# Side-chain changes in a minibinder against a Planctomycetia STAS domain-containing protein

The target is a STAS domain-containing protein from Planctomycetia, or possibly one domain of it: MSSDADLTNEFFQVKRHGDVAVIVPSPQVEDLPETLLQPAAELVLAPLKEDPPNQIIVDLSAVSYFGSAFITFLLRCHHLLNSRGSELVLAGVNPNIRELLRITNLEMYWALYDTAAEAISALGSAD

The starting design is a minibinder of 77 residues: MSKEEIEREMDSKVAEILSLFLELLRQGKIPSDKVNELKRKFLDAYLSMDPDDEDTKEFVRKTYREAREEIKKQLAQ

Modelled complex:
Amino acid sequence: MSSDADLTNEFFQVKRHGDVAVIVPSPQVEDLPETLLQPAAELVLAPLKEDPPNQIIVDLSAVSYFGSAFITFLLRCHHLLNSRGSELVLAGVNPNIRELLRITNLEMYWALYDTAAEAISALGSAD
Amino acid sequence: MSKEEIEREMDSKVAEILSLFLELLRQGKIPSDKVNELKRKFLDAYLSMDPDDEDTKEFVRKTYREAREEIKKQLAQ
Repeated sequence: MSSDADLTNEFFQVKRHGDVAVIVPSPQVEDLPETLLQPAAELVLAPLKEDPPNQIIVDLSAVSYFGSAFITFLLRCHHLLNSRGSELVLAGVNPNIRELLRITNLEMYWALYDTAAEAISALGSAD
Repeated sequence: MSKEEIEREMDSKVAEILSLFLELLRQGKIPSDKVNELKRKFLDAYLSMDPDDEDTKEFVRKTYREAREEIKKQLAQ
């Protein structure tokens, strides 16, 4: 029925802006165990695999911290874009999240922006 | 194995390595240079893995075992 979409709505919201997909995780992902987060993430990722965007922005503005399950989701997004040569972009990255990415040695993999609006603007101006 | 089964295997390995690494940090430990090196090697292998290339999948598995062993060793100290 709509249970898969409900999980996406409850934990992830996906918006398309032309060739860019913006994924907005809710705060509930901060403590979500792998057994719940990975199926919810698949509901978001499956449509993106079928109609791949040129770019994915993950807007972290509602998230203050995250664990291994969510980091795994970010890596899945990165891997999805791998064949297109596109870089995963993170927005809404506050100092706590930037430090988390630094100590886990992930900051070099992705472009980081303070807001989704800045990220979207940067993608348009990089033409 | 199907592509979906391979993805689940590798995603599970990534989640485990990250969970172990974050547990080191939660305990107030500074990850050793060897832990950082092996974790980075594993993550690079995962990100560059080609599901149709058996050698790349086996390299992910090898680097996973190396990283897991080293992190668990530091957790036990």

The site is largely helical. On the target, Ile71, Leu75, Ile103, Leu106 and Tyr109 offer nonpolar surface among polar residues such as Ser68, Thr72, Arg76, His79 and Thr104. The binder engages it with helices 1 and 2. All structures and binding outcomes described here are computed rather than measured.

Each design is made from, and compared with, the best so far, called the reference. The starting design is the first reference, and all changes are to the binder.

## Ala15→Ile

The predicted interaction of the Ala15→Ile design loses strength against the reference. Ala15, in helix 1, rests against target Glu34 and makes a backbone hydrogen bond to target Thr72. Isoleucine touches both and reaches target Ala69, but that bond disappears, and binder Phe21 and Lys39 lose their contacts with target Thr104. The larger side chain may shift the binder in a way that new hydrogen bonds elsewhere do not repay. Alanine stays.

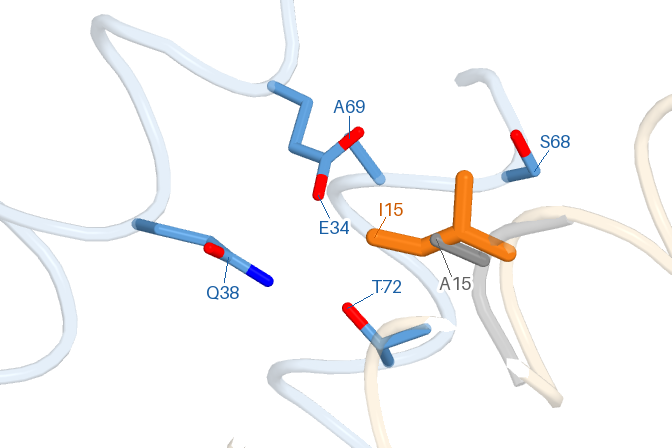
Ala15→Ile near target Glu34, Ala69 and Thr72, with the old side chain gray, the new one orange and target residues blue. In every panel, a dashed line is a polar contact in that particular model; the text counts only contacts that most of the models share.

## Leu18→Phe + Leu43→Phe

Consider Leu18→Phe + Leu43→Phe, which leaves predicted affinity about level with the reference. In helix 1, Leu18 contacts target Ser68 and Ile71, and phenylalanine extends this to Gly67, Thr104 and Leu106. In helix 2, Leu43 only grazes target Leu75, Leu106 and Tyr109, whereas its replacement settles against Leu106. The site appears to accommodate both rings, but the added contact brings no clear benefit and the pair is not kept.

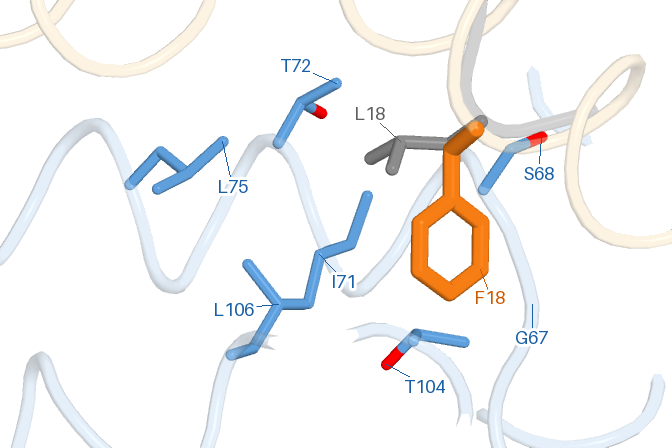
Leu18→Phe among target Gly67, Ser68, Ile71, Thr104 and Leu106.

## Val14→Ala + Asp44→Glu

Val14→Ala + Asp44→Glu renders the modelled binder neither more nor less potent. Shortening Val14 in helix 1 exchanges packing against target Thr72 for a glancing contact with Leu75. Lengthening Asp44 in helix 2 reduces its hydrogen bond with target Tyr109 to a light touch. New packing of binder Ala15 and Leu18, against target Thr72 and Thr104 respectively, may compensate. The reference stands.

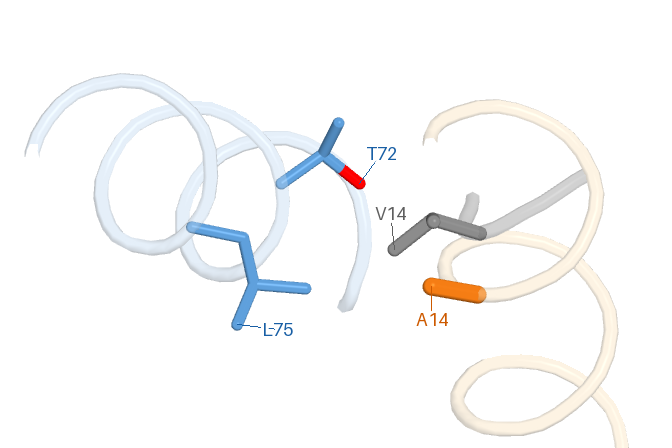
Val14→Ala beside target Thr72 and Leu75.

## Asp44→Val

Assessed with Asp44→Val, the binder is predicted to underperform the reference. Valine has no side-chain oxygen to accept a hydrogen bond from target Tyr109, and its branching near the backbone is poorly suited to a helix. Either could matter, but the design cannot be placed reliably on the target, so neither explanation can be checked. Aspartate is retained.

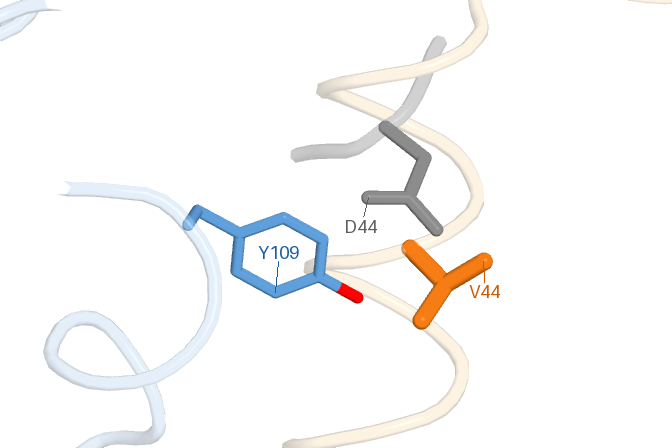
Asp44→Val with target Tyr109.

## Asp11→Gln + Leu22→Val

With Asp11→Gln + Leu22→Val, predicted binding worsens greatly. In helix 1 of the reference, Asp11 forms a salt bridge with target Arg76, and Leu22 lies over target Gly67 and Ser68. Glutamine removes the charge, while valine may be too short to reach the backbone that glycine leaves exposed. No dependable model of the complex emerges, and the loss cannot be assigned to either change. Both are dropped.

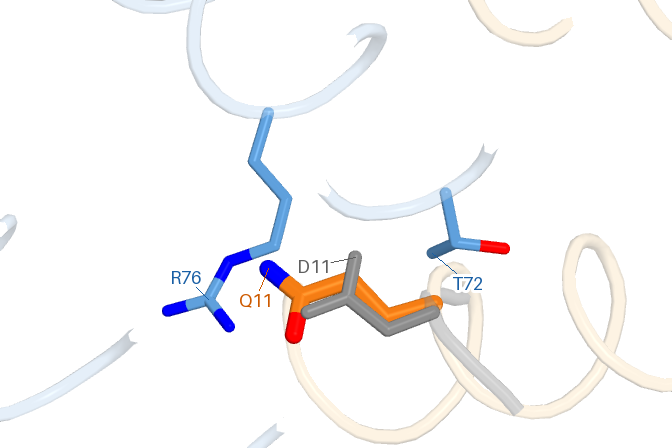
Asp11→Gln beside target Thr72 and Arg76.

## Leu22→Ser + Tyr46→Phe

Between Leu22→Ser + Tyr46→Phe and the reference, the advantage in predicted binding goes to the reference. Serine offers little of the nonpolar surface that Leu22 sets against target Gly67 and Ser68. Tyr46, in helix 2, leans on target Leu75, and phenylalanine preserves its ring without the hydroxyl. Serine is the more drastic substitution, but the bound arrangement is uncertain and the effects are not separated. Neither is carried forward.

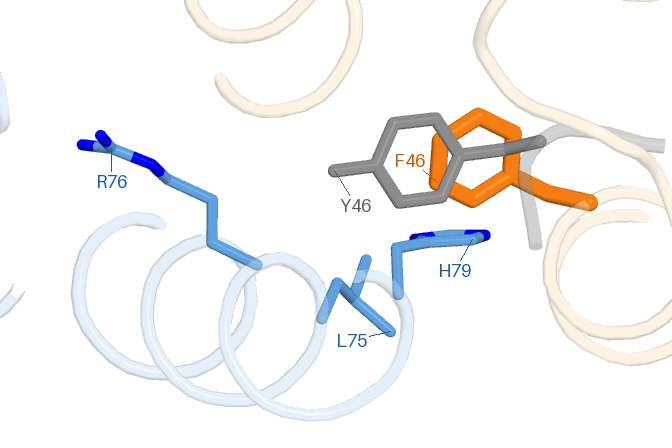
Tyr46→Phe near target Leu75, Arg76 and His79.

## Asp11→Thr

The modelled interaction of the Asp11→Thr design gains a great deal of strength over the reference. Position 11 gives up its packing and salt bridge with target Arg76 and instead meets target Gln38. Binder Glu7 meanwhile switches its salt bridge from target Lys49 to Arg76. A small neutral side chain may suit this position because it costs less than a carboxylate to withdraw from water, a cost that a salt bridge does not always recover. This design becomes the reference.

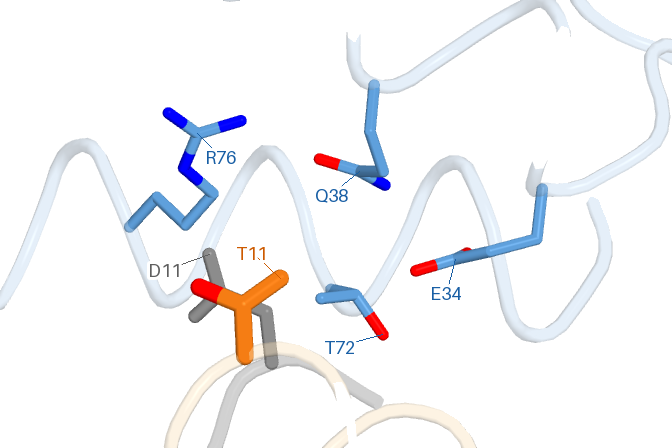
Asp11→Thr among target Glu34, Gln38, Thr72 and Arg76.

## Leu18→Ile + Leu43→Ala

Consider Leu18→Ile + Leu43→Ala: relative to the new reference, computed affinity is sharply lowered. Leu18 lies against target Ser68, Ile71 and Thr72, whereas isoleucine meets Ile71 and Thr104. Ala43 merely brushes target Asn105, giving up leucine's light nonpolar contacts. Binder Thr11, Ala15 and Leu22 also lose contacts, suggesting that the altered shapes reseat helix 1 unfavorably. The pair is discarded.

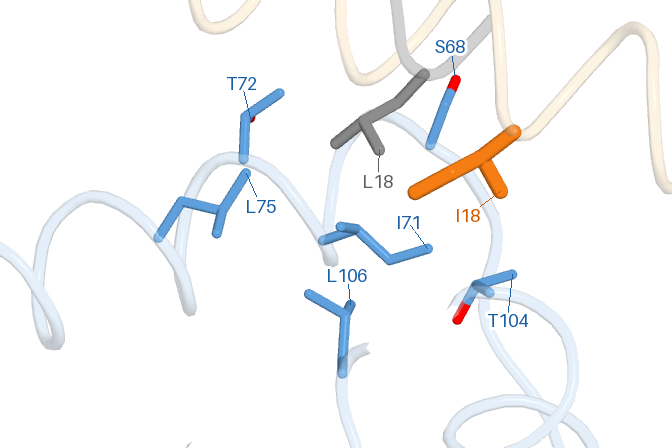
Leu18→Ile near target Ser68, Ile71, Thr72 and Thr104.

## Lys39→Leu + Lys72→Leu

Lys39→Leu + Lys72→Leu is expected to render the binder far less potent. Lys39, in helix 2, donates a hydrogen bond to the backbone of target Thr104; leucine rests against that residue but has no side-chain donor. Binder position 72, in helix 3, makes no lasting target contact before or after. The lost bond is the more direct explanation, although an effect through the binder's fold is not excluded. Both lysines remain.

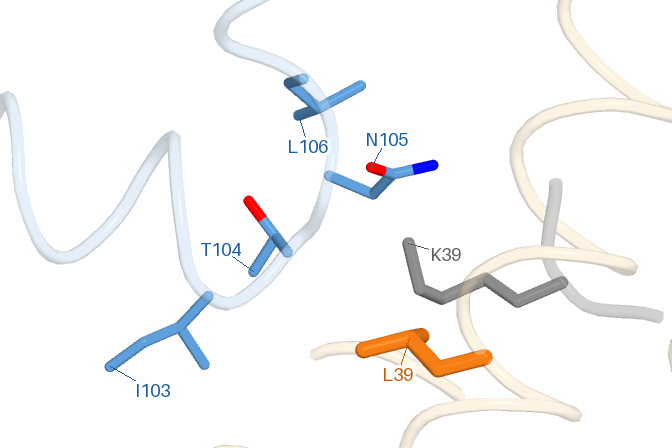
Lys39→Leu beside target Ile103, Thr104, Asn105 and Leu106.

## Phe21→Thr + Leu47→Lys

Assessed with Phe21→Thr + Leu47→Lys, the binder falls far below the reference in predicted binding. Phe21, in helix 1, covers target Thr104. Leu47, in helix 2, nestles among target Leu75, His78, His79 and Tyr109, with a backbone hydrogen bond to Asn82. Removing the ring and putting a charge into that enclosed spot could each be costly, though the design yields no trustworthy complex to inspect. The reference is unchanged.

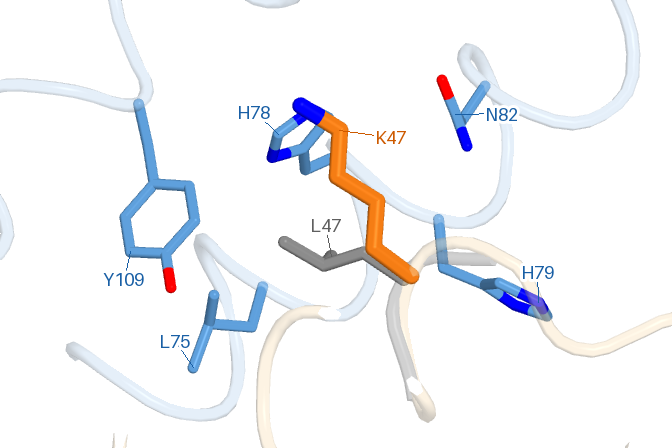
Leu47→Lys, laid onto the earlier design's pose, among target Leu75, His78, His79, Asn82 and Tyr109.

## Ser19→Gln + Leu22→His

For Ser19→Gln + Leu22→His, the predicted consequence is much weaker binding. These helix 1 positions share a patch of the target: Ser19 hydrogen-bonds to target Ser68, and Leu22 contacts target Gly67 and Ser68. A longer amide and a polar ring may fit poorly at such close range, but their placement is unresolved. Neither change is adopted.

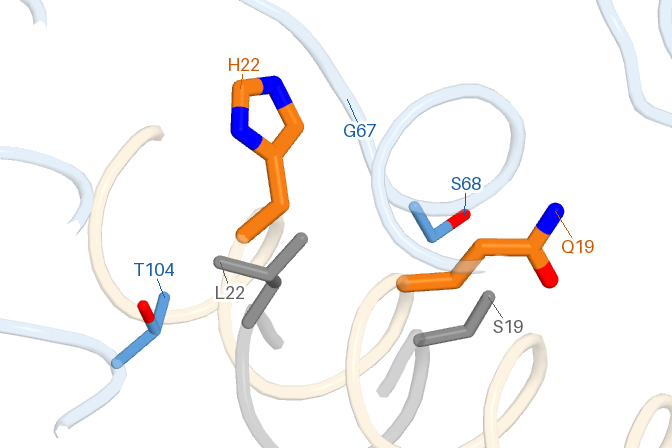
Ser19→Gln + Leu22→His near target Gly67, Ser68 and Thr104.

## Leu43→Ile

Setting Leu43→Ile against the reference gives the reference a large advantage in computed binding. The marginal contacts of position 43 move from target Leu75, Leu106 and Tyr109 to Thr104, Asn105 and Leu106. Despite some gains elsewhere, binder Thr11, Val14 and Ala15 part from target Gln38, Thr72 and Glu34, respectively. In this sequence, moving the side-chain branch closer to the backbone seems to disturb how the neighboring helix sits. The design is set aside.

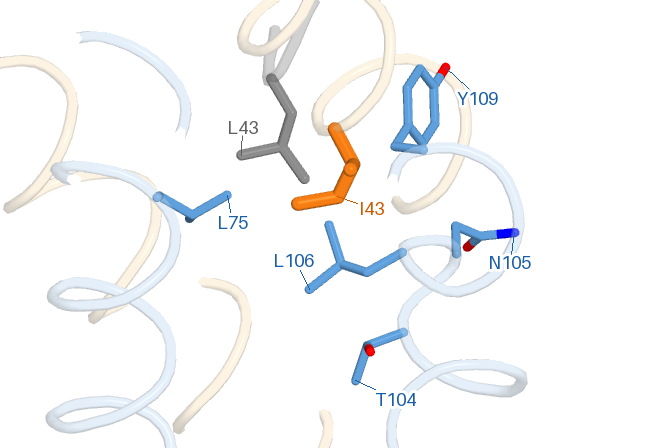
Leu43→Ile among target Leu75, Thr104, Asn105, Leu106 and Tyr109.

## Leu22→Ser + Asp44→Val

The predicted interaction of the Leu22→Ser + Asp44→Val design loses much strength against the reference. The changes remove the leucine that covers target Gly67 and Ser68 and the carboxylate that bonds to target Tyr109. No reliable bound geometry results, but the outcome agrees with the earlier designs containing either change. Both original residues stay.

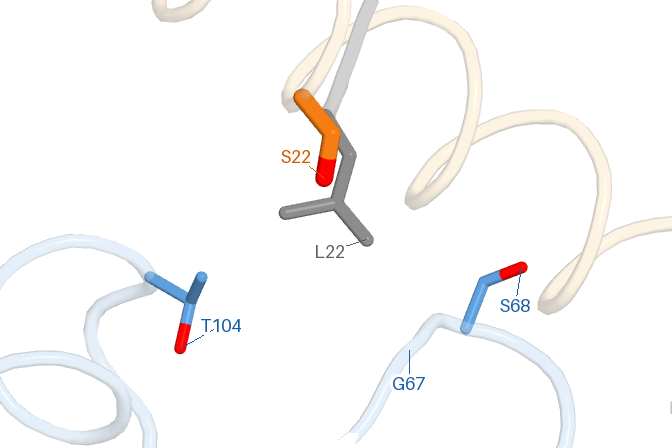
Leu22→Ser beside target Gly67, Ser68 and Thr104.

## Phe21→Ser

Consider Phe21→Ser, which greatly lowers predicted affinity relative to the reference. Serine cannot supply the broad surface that the ring presents to target Thr104, and the binder no longer takes up a well-defined position. This single change shows that Phe21 matters in its own right, perhaps by supporting the binder's fold as well as the interface. Phenylalanine is kept.

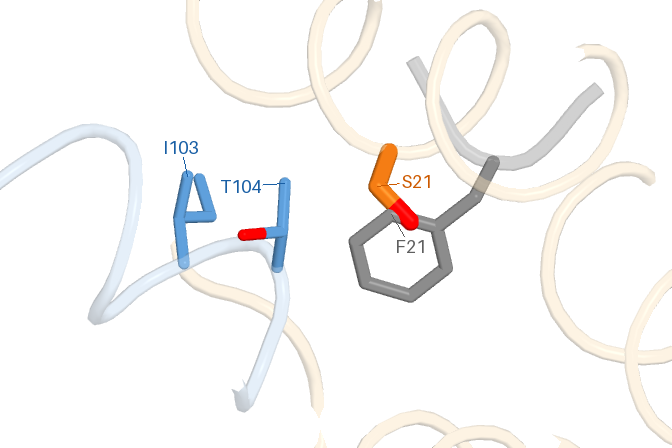
Phe21→Ser near target Ile103 and Thr104.

## Met1→Pro + Lys39→Leu

Met1→Pro + Lys39→Leu renders the modelled binder much less potent. Neither residue at the binder's N-terminus holds a contact with the target. Leu39 again forfeits the hydrogen bond to the backbone of target Thr104, now only skimming that residue, and binder Glu7 loses its salt bridge to target Arg76. Lys39→Leu has fared badly alongside two different changes outside the interface, which implicates it without isolating it. The reference stands.

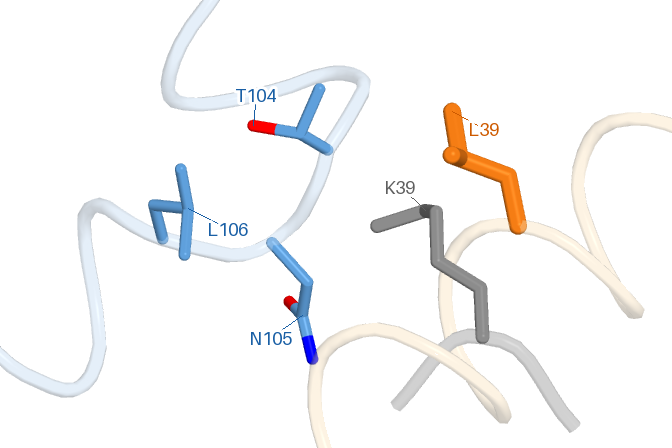
Lys39→Leu with target Thr104, Asn105 and Leu106.

## Leu18→Gln + Leu43→Ile

Assessed with Leu18→Gln + Leu43→Ile, the binder is predicted to outperform the reference. Gln18 keeps contact with target Ser68 and Ile71 and trades Thr72 for Leu75. Ile43 sits against target Tyr109, which leucine only grazed, and binder Val14 gains contact with target Leu75.

Because Leu43→Ile alone is strongly unfavorable, its effect may depend on position 18. Glutamine, flexible and unbranched near the backbone, might leave isoleucine room to settle. Gln18 is not tested alone, however, so the gain belongs to the pair. Both changes join Thr11 in the new reference.

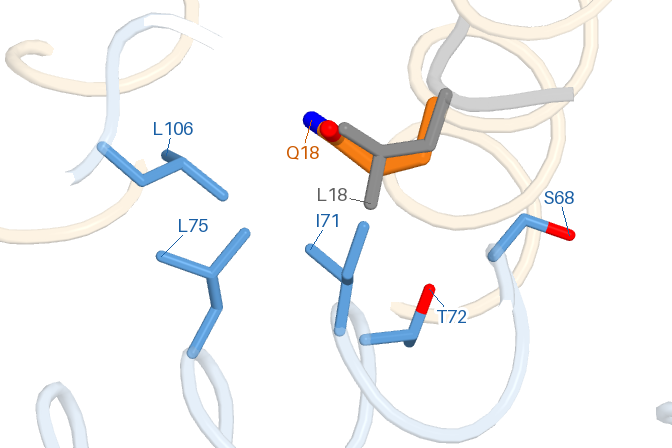
Leu18→Gln among target Ser68, Ile71, Thr72 and Leu75.

## Asn36→Arg

With Asn36→Arg, predicted binding holds about steady. Asn36, in helix 2, hydrogen-bonds to target Asn105, whereas arginine lies against the same residue. One kind of contact may roughly replace the other, and the reference keeps asparagine.

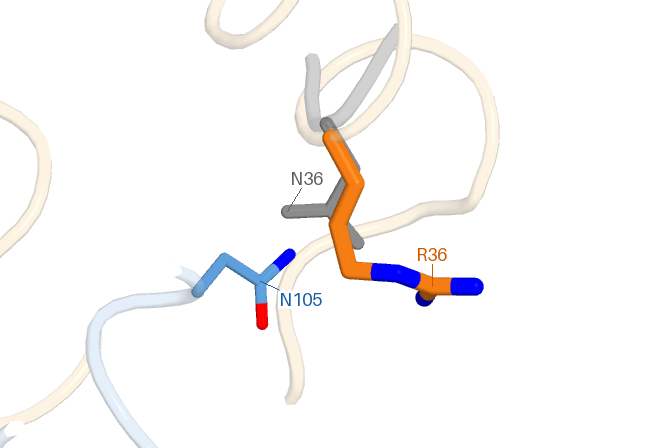
Asn36→Arg beside target Asn105.

## Gln18→Lys + Asn36→Asp

Between Gln18→Lys + Asn36→Asp and the reference, predicted binding heavily favors the reference. Lysine introduces a charge where Gln18 meets target Ser68 and the nonpolar Ile71 and Leu75. Aspartate charges the position that bonds to target Asn105 and removes its side-chain donor. Burying the lysine is a plausible cost, but the complex is too uncertain to show this, and neither change is isolated. Both are dropped.

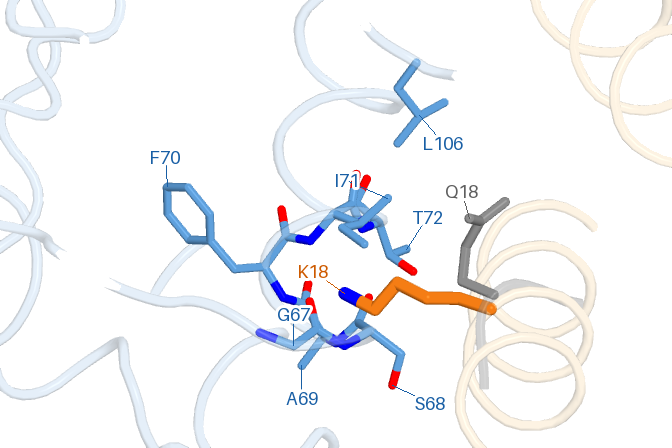
Gln18→Lys, laid onto the earlier design's pose, near target Ser68, Ile71, Thr72 and Leu106.

## Asp11→Thr + Leu18→Gln + Leu43→Ile

The best design overall carries these three changes and is predicted to bind far better than the start: MSKEEIEREMTSKVAEIQSLFLELLRQGKIPSDKVNELKRKFIDAYLSMDPDDEDTKEFVRKTYREAREEIKKQLAQ

Its interface is modelled with confidence. Binder Glu7 pairs with target Lys49, as at the start, and lies near the like-charged Glu42, so its bridge to target Arg76 does not appear essential.

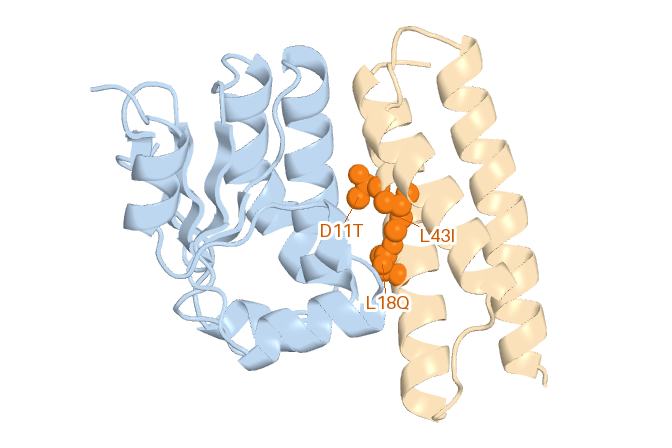
The whole final complex, with the target pale blue, the binder pale orange and the side chains that differ from the start as orange spheres.

## What the target asks of a binder

On binder helix 1, the predictions favor a small neutral threonine at position 11 against target Gln38, a compact alanine at 15 against target Thr72, and an aromatic ring at 21 over target Thr104. They also support leucine at 22 over target Gly67 and Ser68, although that evidence comes only from paired changes. Glutamine at 18 and isoleucine at 43 are favored together, meeting target Ile71, Leu75 and Tyr109 between them.

On binder helix 2, the favored designs keep a lysine donor at 39 for the backbone of target Thr104, a carboxylate at 44 near target Tyr109, and the large side chains of Tyr46 and Leu47 around target Leu75 and His79. Position 36 accepts asparagine or arginine.

The predictions argue against bulk at 15, small polar residues at 21 or 22, valine at 44, and isoleucine at 43 while leucine remains at 18. With less certainty, since each comes with another change, they also disfavor leucine at 39 and lysine at the closely packed positions 18 and 47.